The target is the THUMP domain of ribosomal RNA large subunit methyltransferase K/L from Hydrogenovibrio crunogenus.

Target sequence: VGYRSCLWSRLANRIYLVLLETELPNQEALSSVVQSIDWSKHIDKEGTFAVSFSGQGLGITHSHYGALKIKDGIVDYFREHYQVRPSIDTEVPDIRVHGHLNRNQLTLSLDL

Starting minibinder sequence: SSLRERLRAFRERAYNAVLNAGGNAKKVLEKYLKELKEIAKKSKYKVAYEVIIKLFEEVAKELN

Here is the predicted structure of the unmutated complex.
Amino acid sequence: VGYRSCLWSRLANRIYLVLLETELPNQEALSSVVQSIDWSKHIDKEGTFAVSFSGQGLGITHSHYGALKIKDGIVDYFREHYQVRPSIDTEVPDIRVHGHLNRNQLTLSLDL
Amino acid sequence: SSLRERLRAFRERAYNAVLNAGGNAKKVLEKYLKELKEIAKKSKYKVAYEVIIKLFEEVAKELN
């Protein structure tokens, strides 16, 4: 039972599904990198989402700005491909996206 | 509630049930896995549910 308790704790662990890990050449590349992901697999185009952001780099020093840039990239993806976009809901979004930036290394994940 | 909150609540409920199952842990987990698959059939968020389903399958495989 004891050693099975460690195995079972994986059921309750916090899960981040990593969608992308890449190095950015500059801050301006963030939008195109975000748009390289097929967001239609993860976010309903008529649903809701929210973005959070941690870390810093490439002149991005505030989490709100990083989150805004990722959010804009996701919206641009949907407008380009579907001529509609999902809505923002910071309280109870259907999908939570998290961006992390360490220097020039970007990680984009779903928070599940 | 958000998808994250629903998935976490489901996983926590399954975890607590398995922890309390004694010798029946695998059977209990497989019951929750079946329920999860039924929920996933109705959901638009197939990738997210597949991640959680795969986790449950891996844990169930490791139980006797």
């Amino acid at each position: 039972v004891g050693y099975r308790s460690c195995l079972w704790s994986r059921l309750a662990n916090r899960i981040y599904l990593v969608l992308l890990e890449t190095e950015l050449p500059n801050q301006e590349a963030l939008s195109s990198v975000v748009q390289s992901i097929d967001w239609s697999k993860h976010i309903d185009k008529e649903g809701t989402f929210a973005v959070s952001f941690s870390g810093q780099g490439l002149g991005i020093t505030h989490s709100h700005y990083g989150a805004l840039k990722i959010k804009d990239g996701i919206v641009d993806y949907f407008r380009e491909h579907y001529q509609v976009r999902p809505s923002i809901d910071t309280e109870v979004p259907d999908i939570r996206v998290h961006g992390h930036l360490n220097r020039n290394q970007l990680t984009l994940s779903l928070d599940l | 509630s958000s998808l994250r909150e629903r998935l976490r609540a489901f996983r926590e409920r399954a975890y607590n049930a398995v922890l309390n199952a004694g010798g029946n842990a695998k059977k209990v987990l497989e019951k929750y896995l079946k329920e999860l698959k039924e929920i996933a059939k109705k959901s638009k968020y197939k990738v997210a549910y597949e991640v959680i389903i795969k986790l449950f399958e891996e844990v169930a495989k490791e139980l006797n």

All structures and outcomes here are computed predictions rather than measurements, so real binding may differ.

## Candidate 1: V18L, L55A, F56R, E58D

What happens when the binder takes V18L in helix 1, plus L55A, F56R and E58D in helix 3?

Result: Predicted affinity is lower, and the starting design stays. Binder V18 and L55 originally cover target W8, R10 and L11, while their replacements only graze the surface. Binder R56 adds a hydrogen bond to the target L11 backbone, but binder R8 loses its bonds to target D111 and L112. Thinner hydrophobic packing may be the cost, though no single replacement can be blamed.

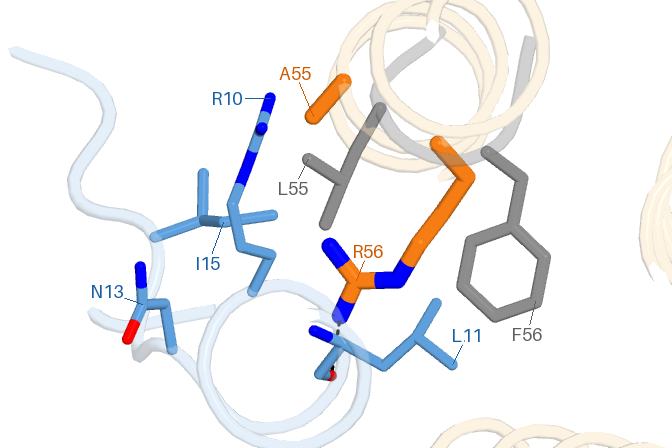
F56R and L55A, with old side chains in gray, new ones in orange, and target R10, L11, N13 and I15 in blue. In every panel, a dashed line is a polar contact in that particular model; a bond that most other predictions lack is treated as absent in the text.

## Candidate 2: V59A

How does the binder respond to a smaller side chain in helix 3, V59A?

Result: By the model, it is less likely to bind than the starting design, and the replacement is dropped. Valine rests against target L7 and L11, whereas alanine only brushes target W8 and L11. Binder L19 and L29 also lose their contacts with this patch, suggesting that valine supports a hydrophobic cluster in this design.

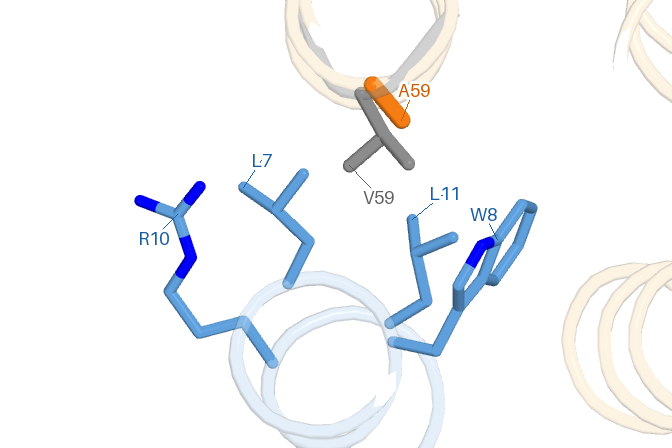
V59A beside target L7, W8, R10 and L11.

## Candidate 3: S2M

What does S2M do in the binder's N-terminal loop?

Result: Predicted affinity is higher, making this the best design so far. Both serine and methionine touch target V92, but the longer, nonpolar methionine is plausibly a better partner for valine. Next door, binder L3 gains contact with target I95, while the distant binder L63 lets go of target L7.

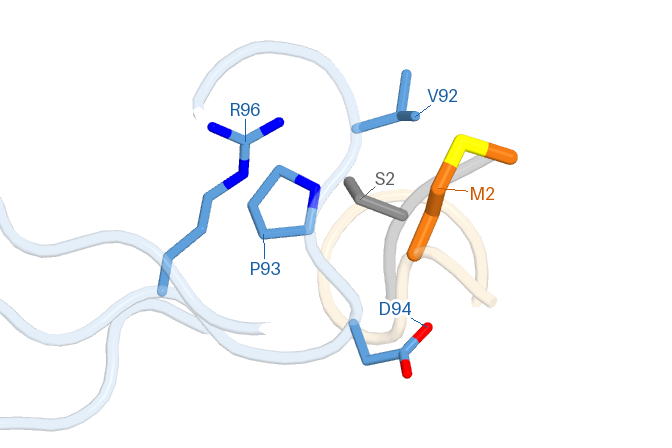
S2M with target V92, P93, D94 and R96.

## Candidate 4: Y45Q

What comes of Y45Q, in the loop before the binder's third helix?

Result: This candidate has lower predicted affinity than the best design so far and is set aside. Glutamine touches target I95 just as tyrosine does. Elsewhere, binder L3 loses its packing against target I95 and its backbone hydrogen bond with target D94, so the aromatic ring may help seat the binder's N-terminus.

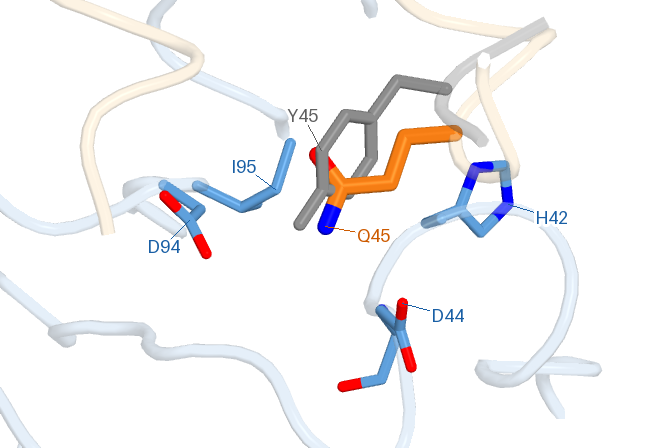
Y45Q near target H42, D44, D94 and I95.

## Candidate 5: I39M

Does I39M, in the binder's second helix, make a difference?

Result: The model finds it more likely to bind, and I39M joins S2M in the best design so far. Neither side chain has a lasting contact with the target. Binder V59 picks up packing against target L7, but the contacts do not clearly explain the gain.

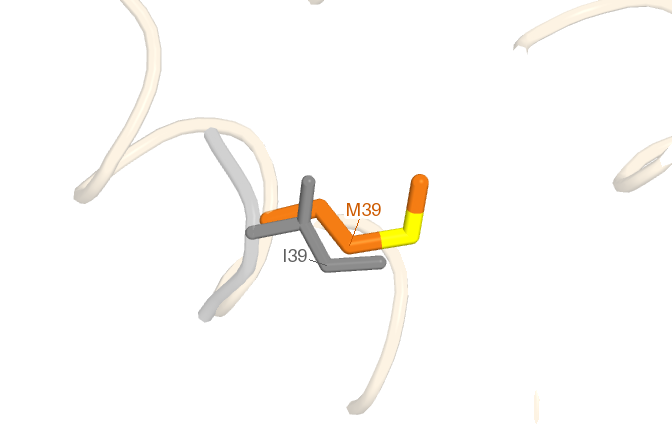
I39M, with no target residue near enough to draw.

## Candidate 6: V47Q

What if V47Q puts a polar side chain in the binder's third helix?

Result: Predicted affinity is much lower, so valine stays. Binder V47 sits against target H42, and with glutamine the model cannot place the binder reliably. Since this is the only replacement, the site appears to prefer a compact hydrophobic group to a longer amide that needs hydrogen-bond partners.

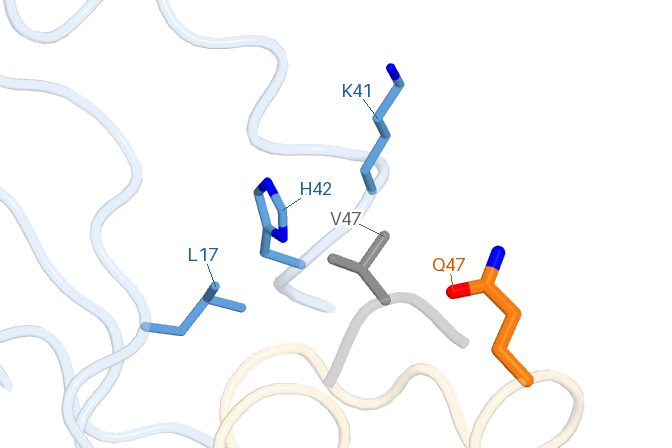
V47Q laid onto the earlier design's pose, with target L17, K41 and H42.

## Candidate 7: L3F, E12R, L29K, V59A

How does the binder fare with L3F and E12R in helix 1, L29K in helix 2 and V59A in helix 3?

Result: Together they give higher predicted affinity, and all four are carried forward. Binder F3 lies against target D94 as well as I95, and binder M2 and R4 gain backbone hydrogen bonds to that same aspartate. Binder R12, like the glutamate before it, stays clear of the target.

Binder position 29 switches from target L11 to W8, where lysine's long carbon chain can rest on the ring. Binder A59 makes the same switch while keeping target L7. Binder E5 and R8 lose salt bridges, but the new arrangement apparently outweighs that. V59A is unfavorable alone in candidate 2, so its effect may depend on its companions.

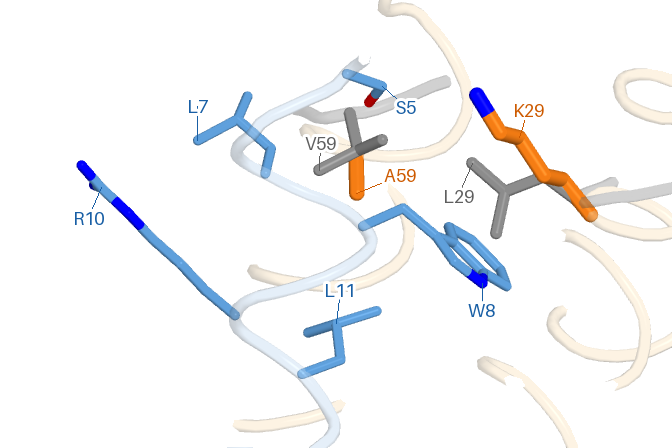
V59A and L29K with target S5, L7, W8, R10 and L11.

## Candidate 8: S1T, R4Y, E5L, E62Q

What follows from S1T, R4Y and E5L near the binder's N-terminus, combined with E62Q near its C-terminus?

Result: By the model, this candidate is far less likely to bind, and it is discarded. Binder Y4 keeps the backbone hydrogen bond with target D94 but lacks arginine's salt bridge and hydrogen bond to target D111. Binder Q62 gives up a hydrogen bond to target S5. New contacts from binder T1 and L5, to target D94 and V92 respectively, seem not to compensate. The missing charge pair is a plausible cause, though it is not tested alone.

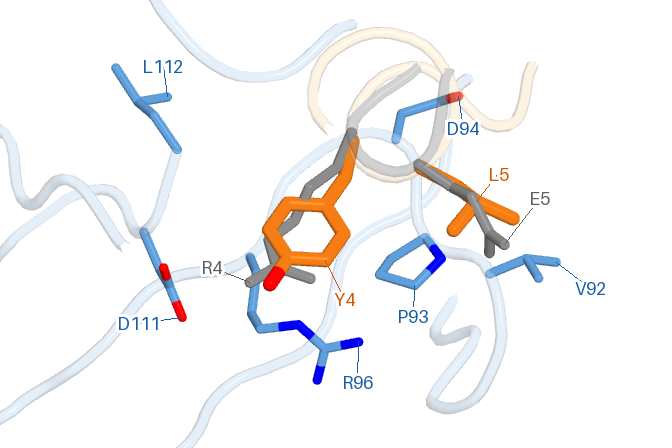
R4Y and E5L near target V92, D94, R96, D111 and L112.

## Candidate 9: F3N

What is the effect of F3N at the start of the binder's first helix?

Result: Predicted affinity is lower, and phenylalanine is retained. Its ring packs against target D94 and I95, and its backbone hydrogen-bonds to the aspartate. Asparagine makes only glancing contact with target D94, which suggests that this position benefits from a larger nonpolar surface.

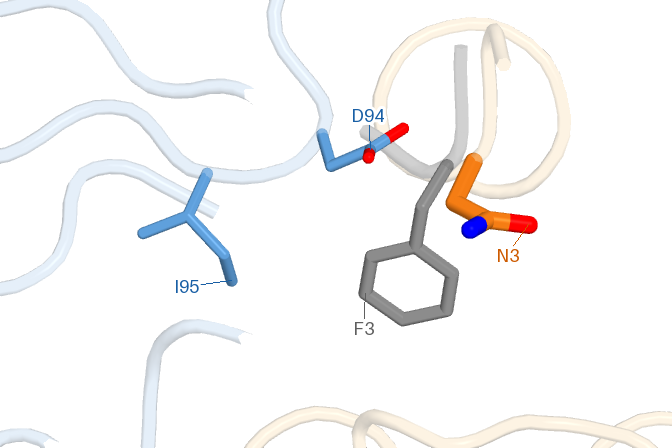
F3N beside target D94 and I95.

## Candidate 10: R11L, A48F, E58S, A60Y

How does R11L in the binder's first helix combine with A48F, E58S and A60Y in its third?

Result: The combination is much lower in predicted affinity and is not kept. No reliable binding arrangement emerges. In the best design so far, binder R11 hydrogen-bonds to the backbone of target L11, N13 and L112, which a leucine side chain cannot do. The other three positions only skim the target beforehand, although two new aromatic rings could also disturb the fit.

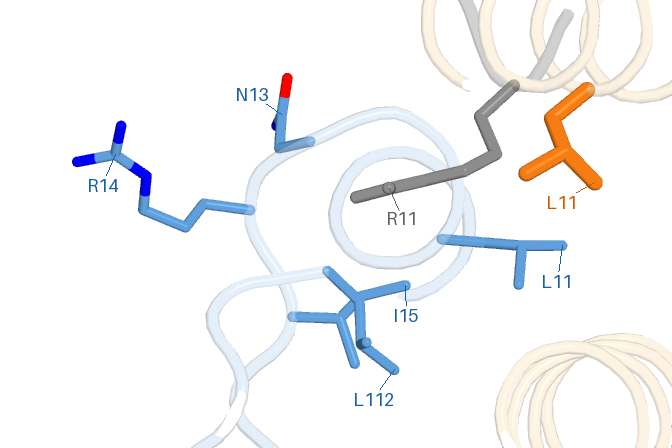
R11L with target L11, N13, R14, I15 and L112.

## Candidate 11: R8Q, R11G, K44G, V47I

What about R8Q and R11G in the binder's first helix, K44G in a loop and V47I in helix 3?

Result: The model rates binding as far less likely, so the best design so far stands. The replacements remove the binder R8 and R11 side chains that bond to the target backbone, along with the lysine that pairs with target D44, and they enlarge the valine facing target H42. Glycine can also weaken a helix. The resulting complex is too uncertain to separate these effects.

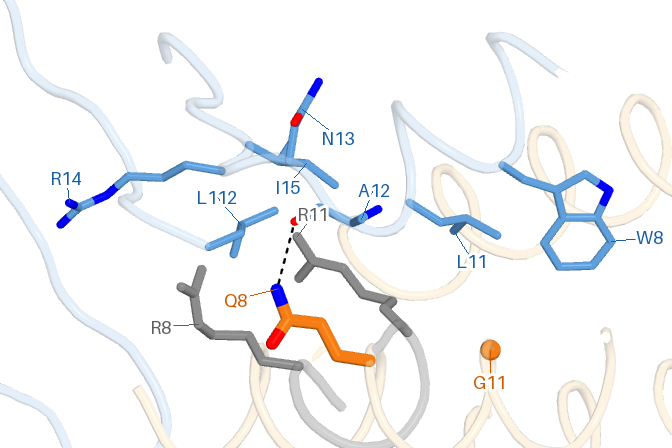
R11G and R8Q near target L11, N13, R14, I15 and L112.

## Candidate 12: A59V

What happens if A59V restores the original valine in the binder's third helix?

Result: Predicted affinity is lower, so alanine stays. Both residues touch target L7 and W8. With valine, some packing is gained elsewhere, but binder I52 loses target I15 and binder E62 loses its hydrogen bond to the target L7 backbone, hinting at a shifted helix. The preference is the reverse of that in candidate 2, perhaps because binder K29 now shares this patch.

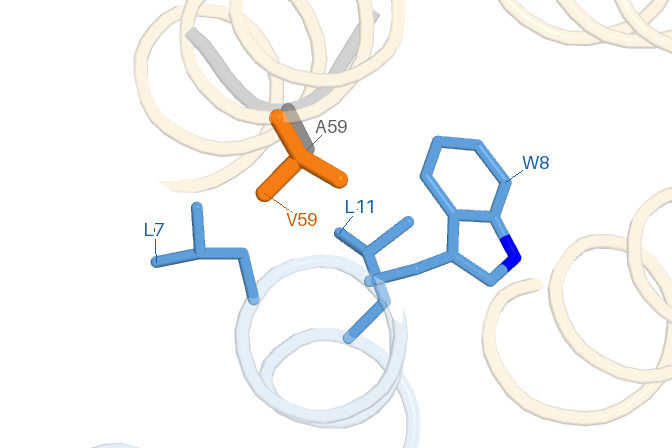
A59V against target L7, W8 and L11.

## Candidate 13: M2K, F3H, R4L, Y45A

Where do M2K, F3H and R4L at the binder's N-terminal end lead, together with the loop replacement Y45A?

Result: They lead to much lower predicted affinity, and none is adopted. The model no longer settles on a placement. The four original residues jointly engage target V92, D94, I95 and R96, with binder R4 also pairing with target D111. Changing them all probably dismantles this side of the interface, though their individual shares are unknown.

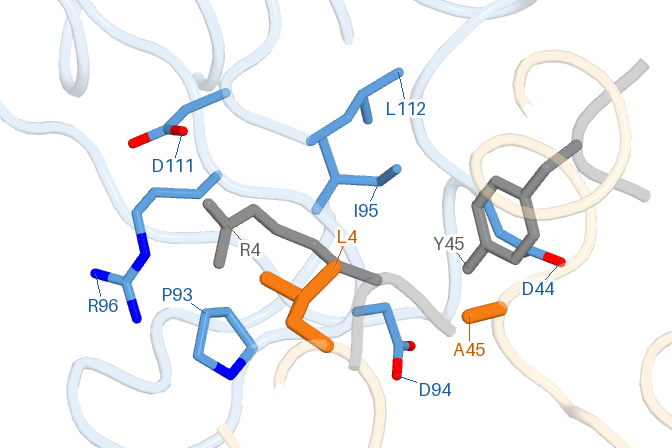
R4L and Y45A with target D44, D94, I95, R96 and D111.

## Candidate 14: M2S, R11V, K29Y, Y45N

How does the binder take M2S and Y45N in its loops, with R11V and K29Y in its helices?

Result: It is far less likely to bind, by the model, and the candidate is dropped. Its position on the target is uncertain. Valine cannot supply the side-chain hydrogen bonds of binder R11, and asparagine lacks the ring that binder Y45 lays against target D44, D94 and I95. Either could matter, as could the altered partners for target V92 and W8.

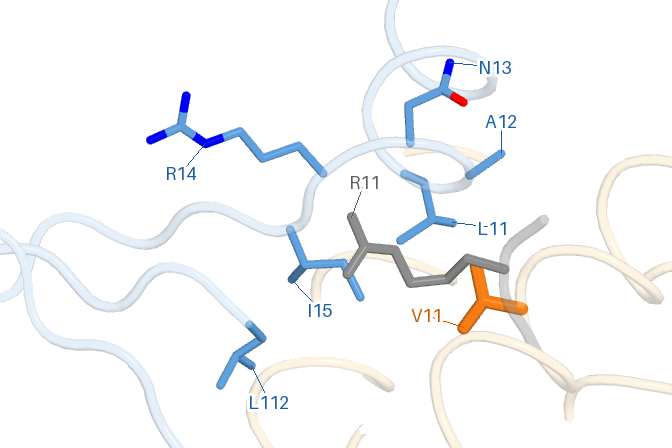
R11V near target L11, A12, N13, I15 and L112.

## Candidate 15: K29F, E58L, A59F, E62K

What does the binder make of K29F in helix 2, E58L and A59F in helix 3, and E62K in its tail?

Result: Predicted affinity is about the same, and the best design so far is unchanged. Both phenylalanines keep their positions' contacts and add target L11, while binder L58 has no steady partner. Binder K62 loses glutamate's hydrogen bonds to target S5 and L7. Extra packing may balance the lost bonds, and position 59 evidently can hold a large ring in this setting.

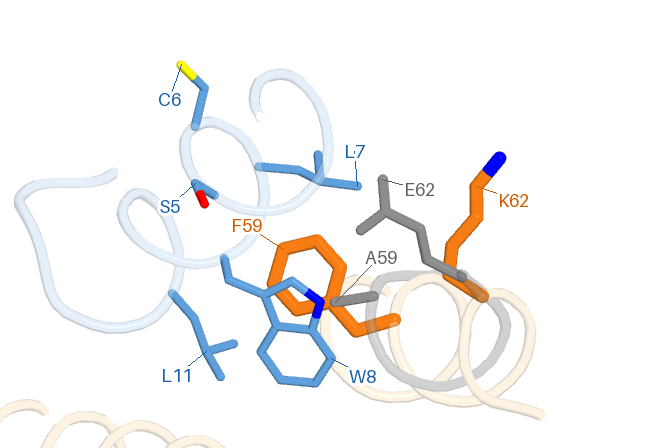
A59F and E62K beside target S5, C6, L7, W8 and L11.

## Candidate 16: R8I

Does removing a charge from the binder's first helix with R8I change the prediction?

Result: The model considers binding about equally likely, and arginine is kept. Isoleucine still packs against target L112. It gives up a hydrogen bond to that residue's backbone but also removes a positive charge near target R14, and the two effects may cancel.

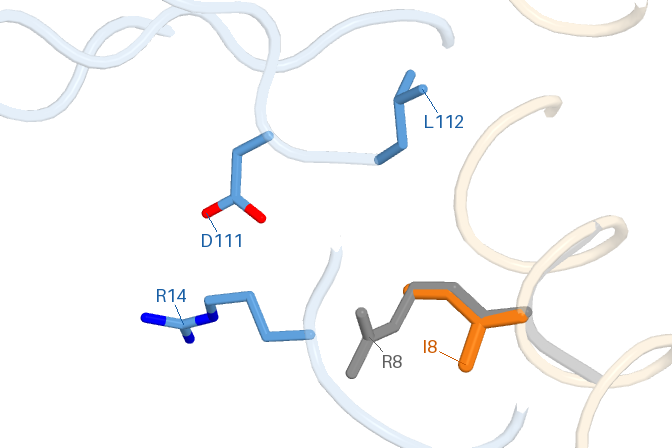
R8I with target R14, D111 and L112.

## Candidate 17: L19K

What if L19K adds a charge farther along the binder's first helix?

Result: There is little change in predicted affinity, so leucine remains. It only brushes target R4, and lysine finds no lasting partner. Binder Y15 gains contact with target W8, but position 19 itself appears peripheral in this design.

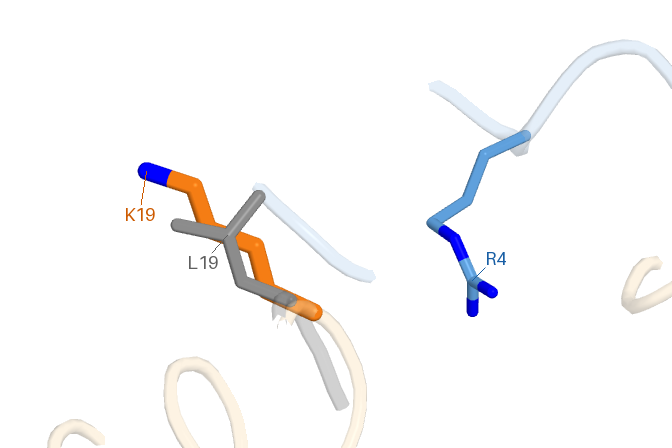
L19K near target R4.

## Candidate 18: R11H

How does the single replacement R11H play out in the binder's first helix?

Result: Predicted affinity is much lower, and arginine stays. Binder R11 packs against target I15 while bonding to the backbone of target L11, N13 and L112. With histidine, the model finds no dependable complex. The shorter, usually neutral ring probably cannot span these backbone groups, an explanation consistent with the leucine, glycine and valine candidates.

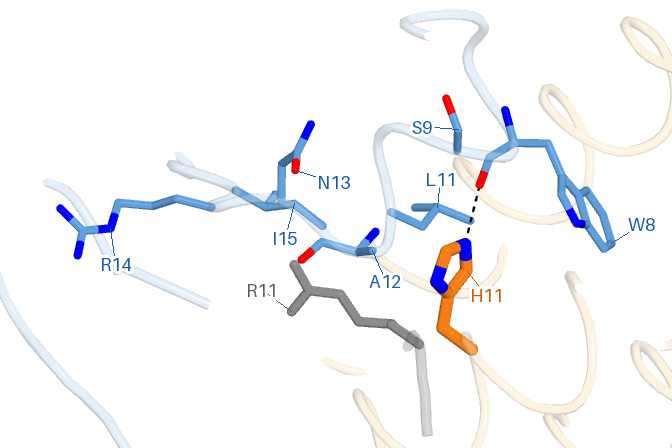
R11H among target W8, L11, N13, R14 and I15.

## The overall best design

Candidate 7 is the best overall, with much higher predicted affinity than the start. It carries S2M, L3F, E12R, L29K, I39M and V59A.

Final sequence: SMFRERLRAFRRRAYNAVLNAGGNAKKVKEKYLKELKEMAKKSKYKVAYEVIIKLFEEAAKELN

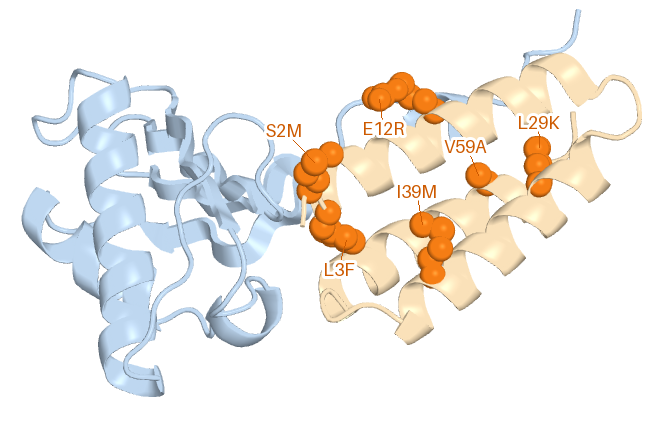
The whole final complex, with the target in pale blue, the binder in pale orange and side chains that differ from the start as orange spheres.

## What this target wants from a binder

The predictions most clearly favor arginine at binder position 11, donating hydrogen bonds to the target backbone, and a compact hydrophobic valine at position 47 against target H42. A single replacement at either site can sharply lower predicted affinity.

Along target V92 to I95, they favor nonpolar and aromatic side chains: binder M2, F3 and Y45. Binder R4 and K44 supply salt bridges to target D111 and D44, though neither is tested alone. Away from the interface, binder M39 is preferred to isoleucine for reasons that remain unclear.

The hydrophobic patch of target L7, W8 and L11 is covered by binder V18, K29, F56 and A59, with binder E62 hydrogen-bonding at its edge. These residues seem best chosen as a group, since the favored size at position 59 depends on the rest of the design. Binder positions 8 and 19 tolerate the single replacements tried.

By these predictions, the things to avoid are replacing binder R11, putting polar amides at positions 3, 45 or 47, and assuming that a replacement behaves the same way once its neighbors change.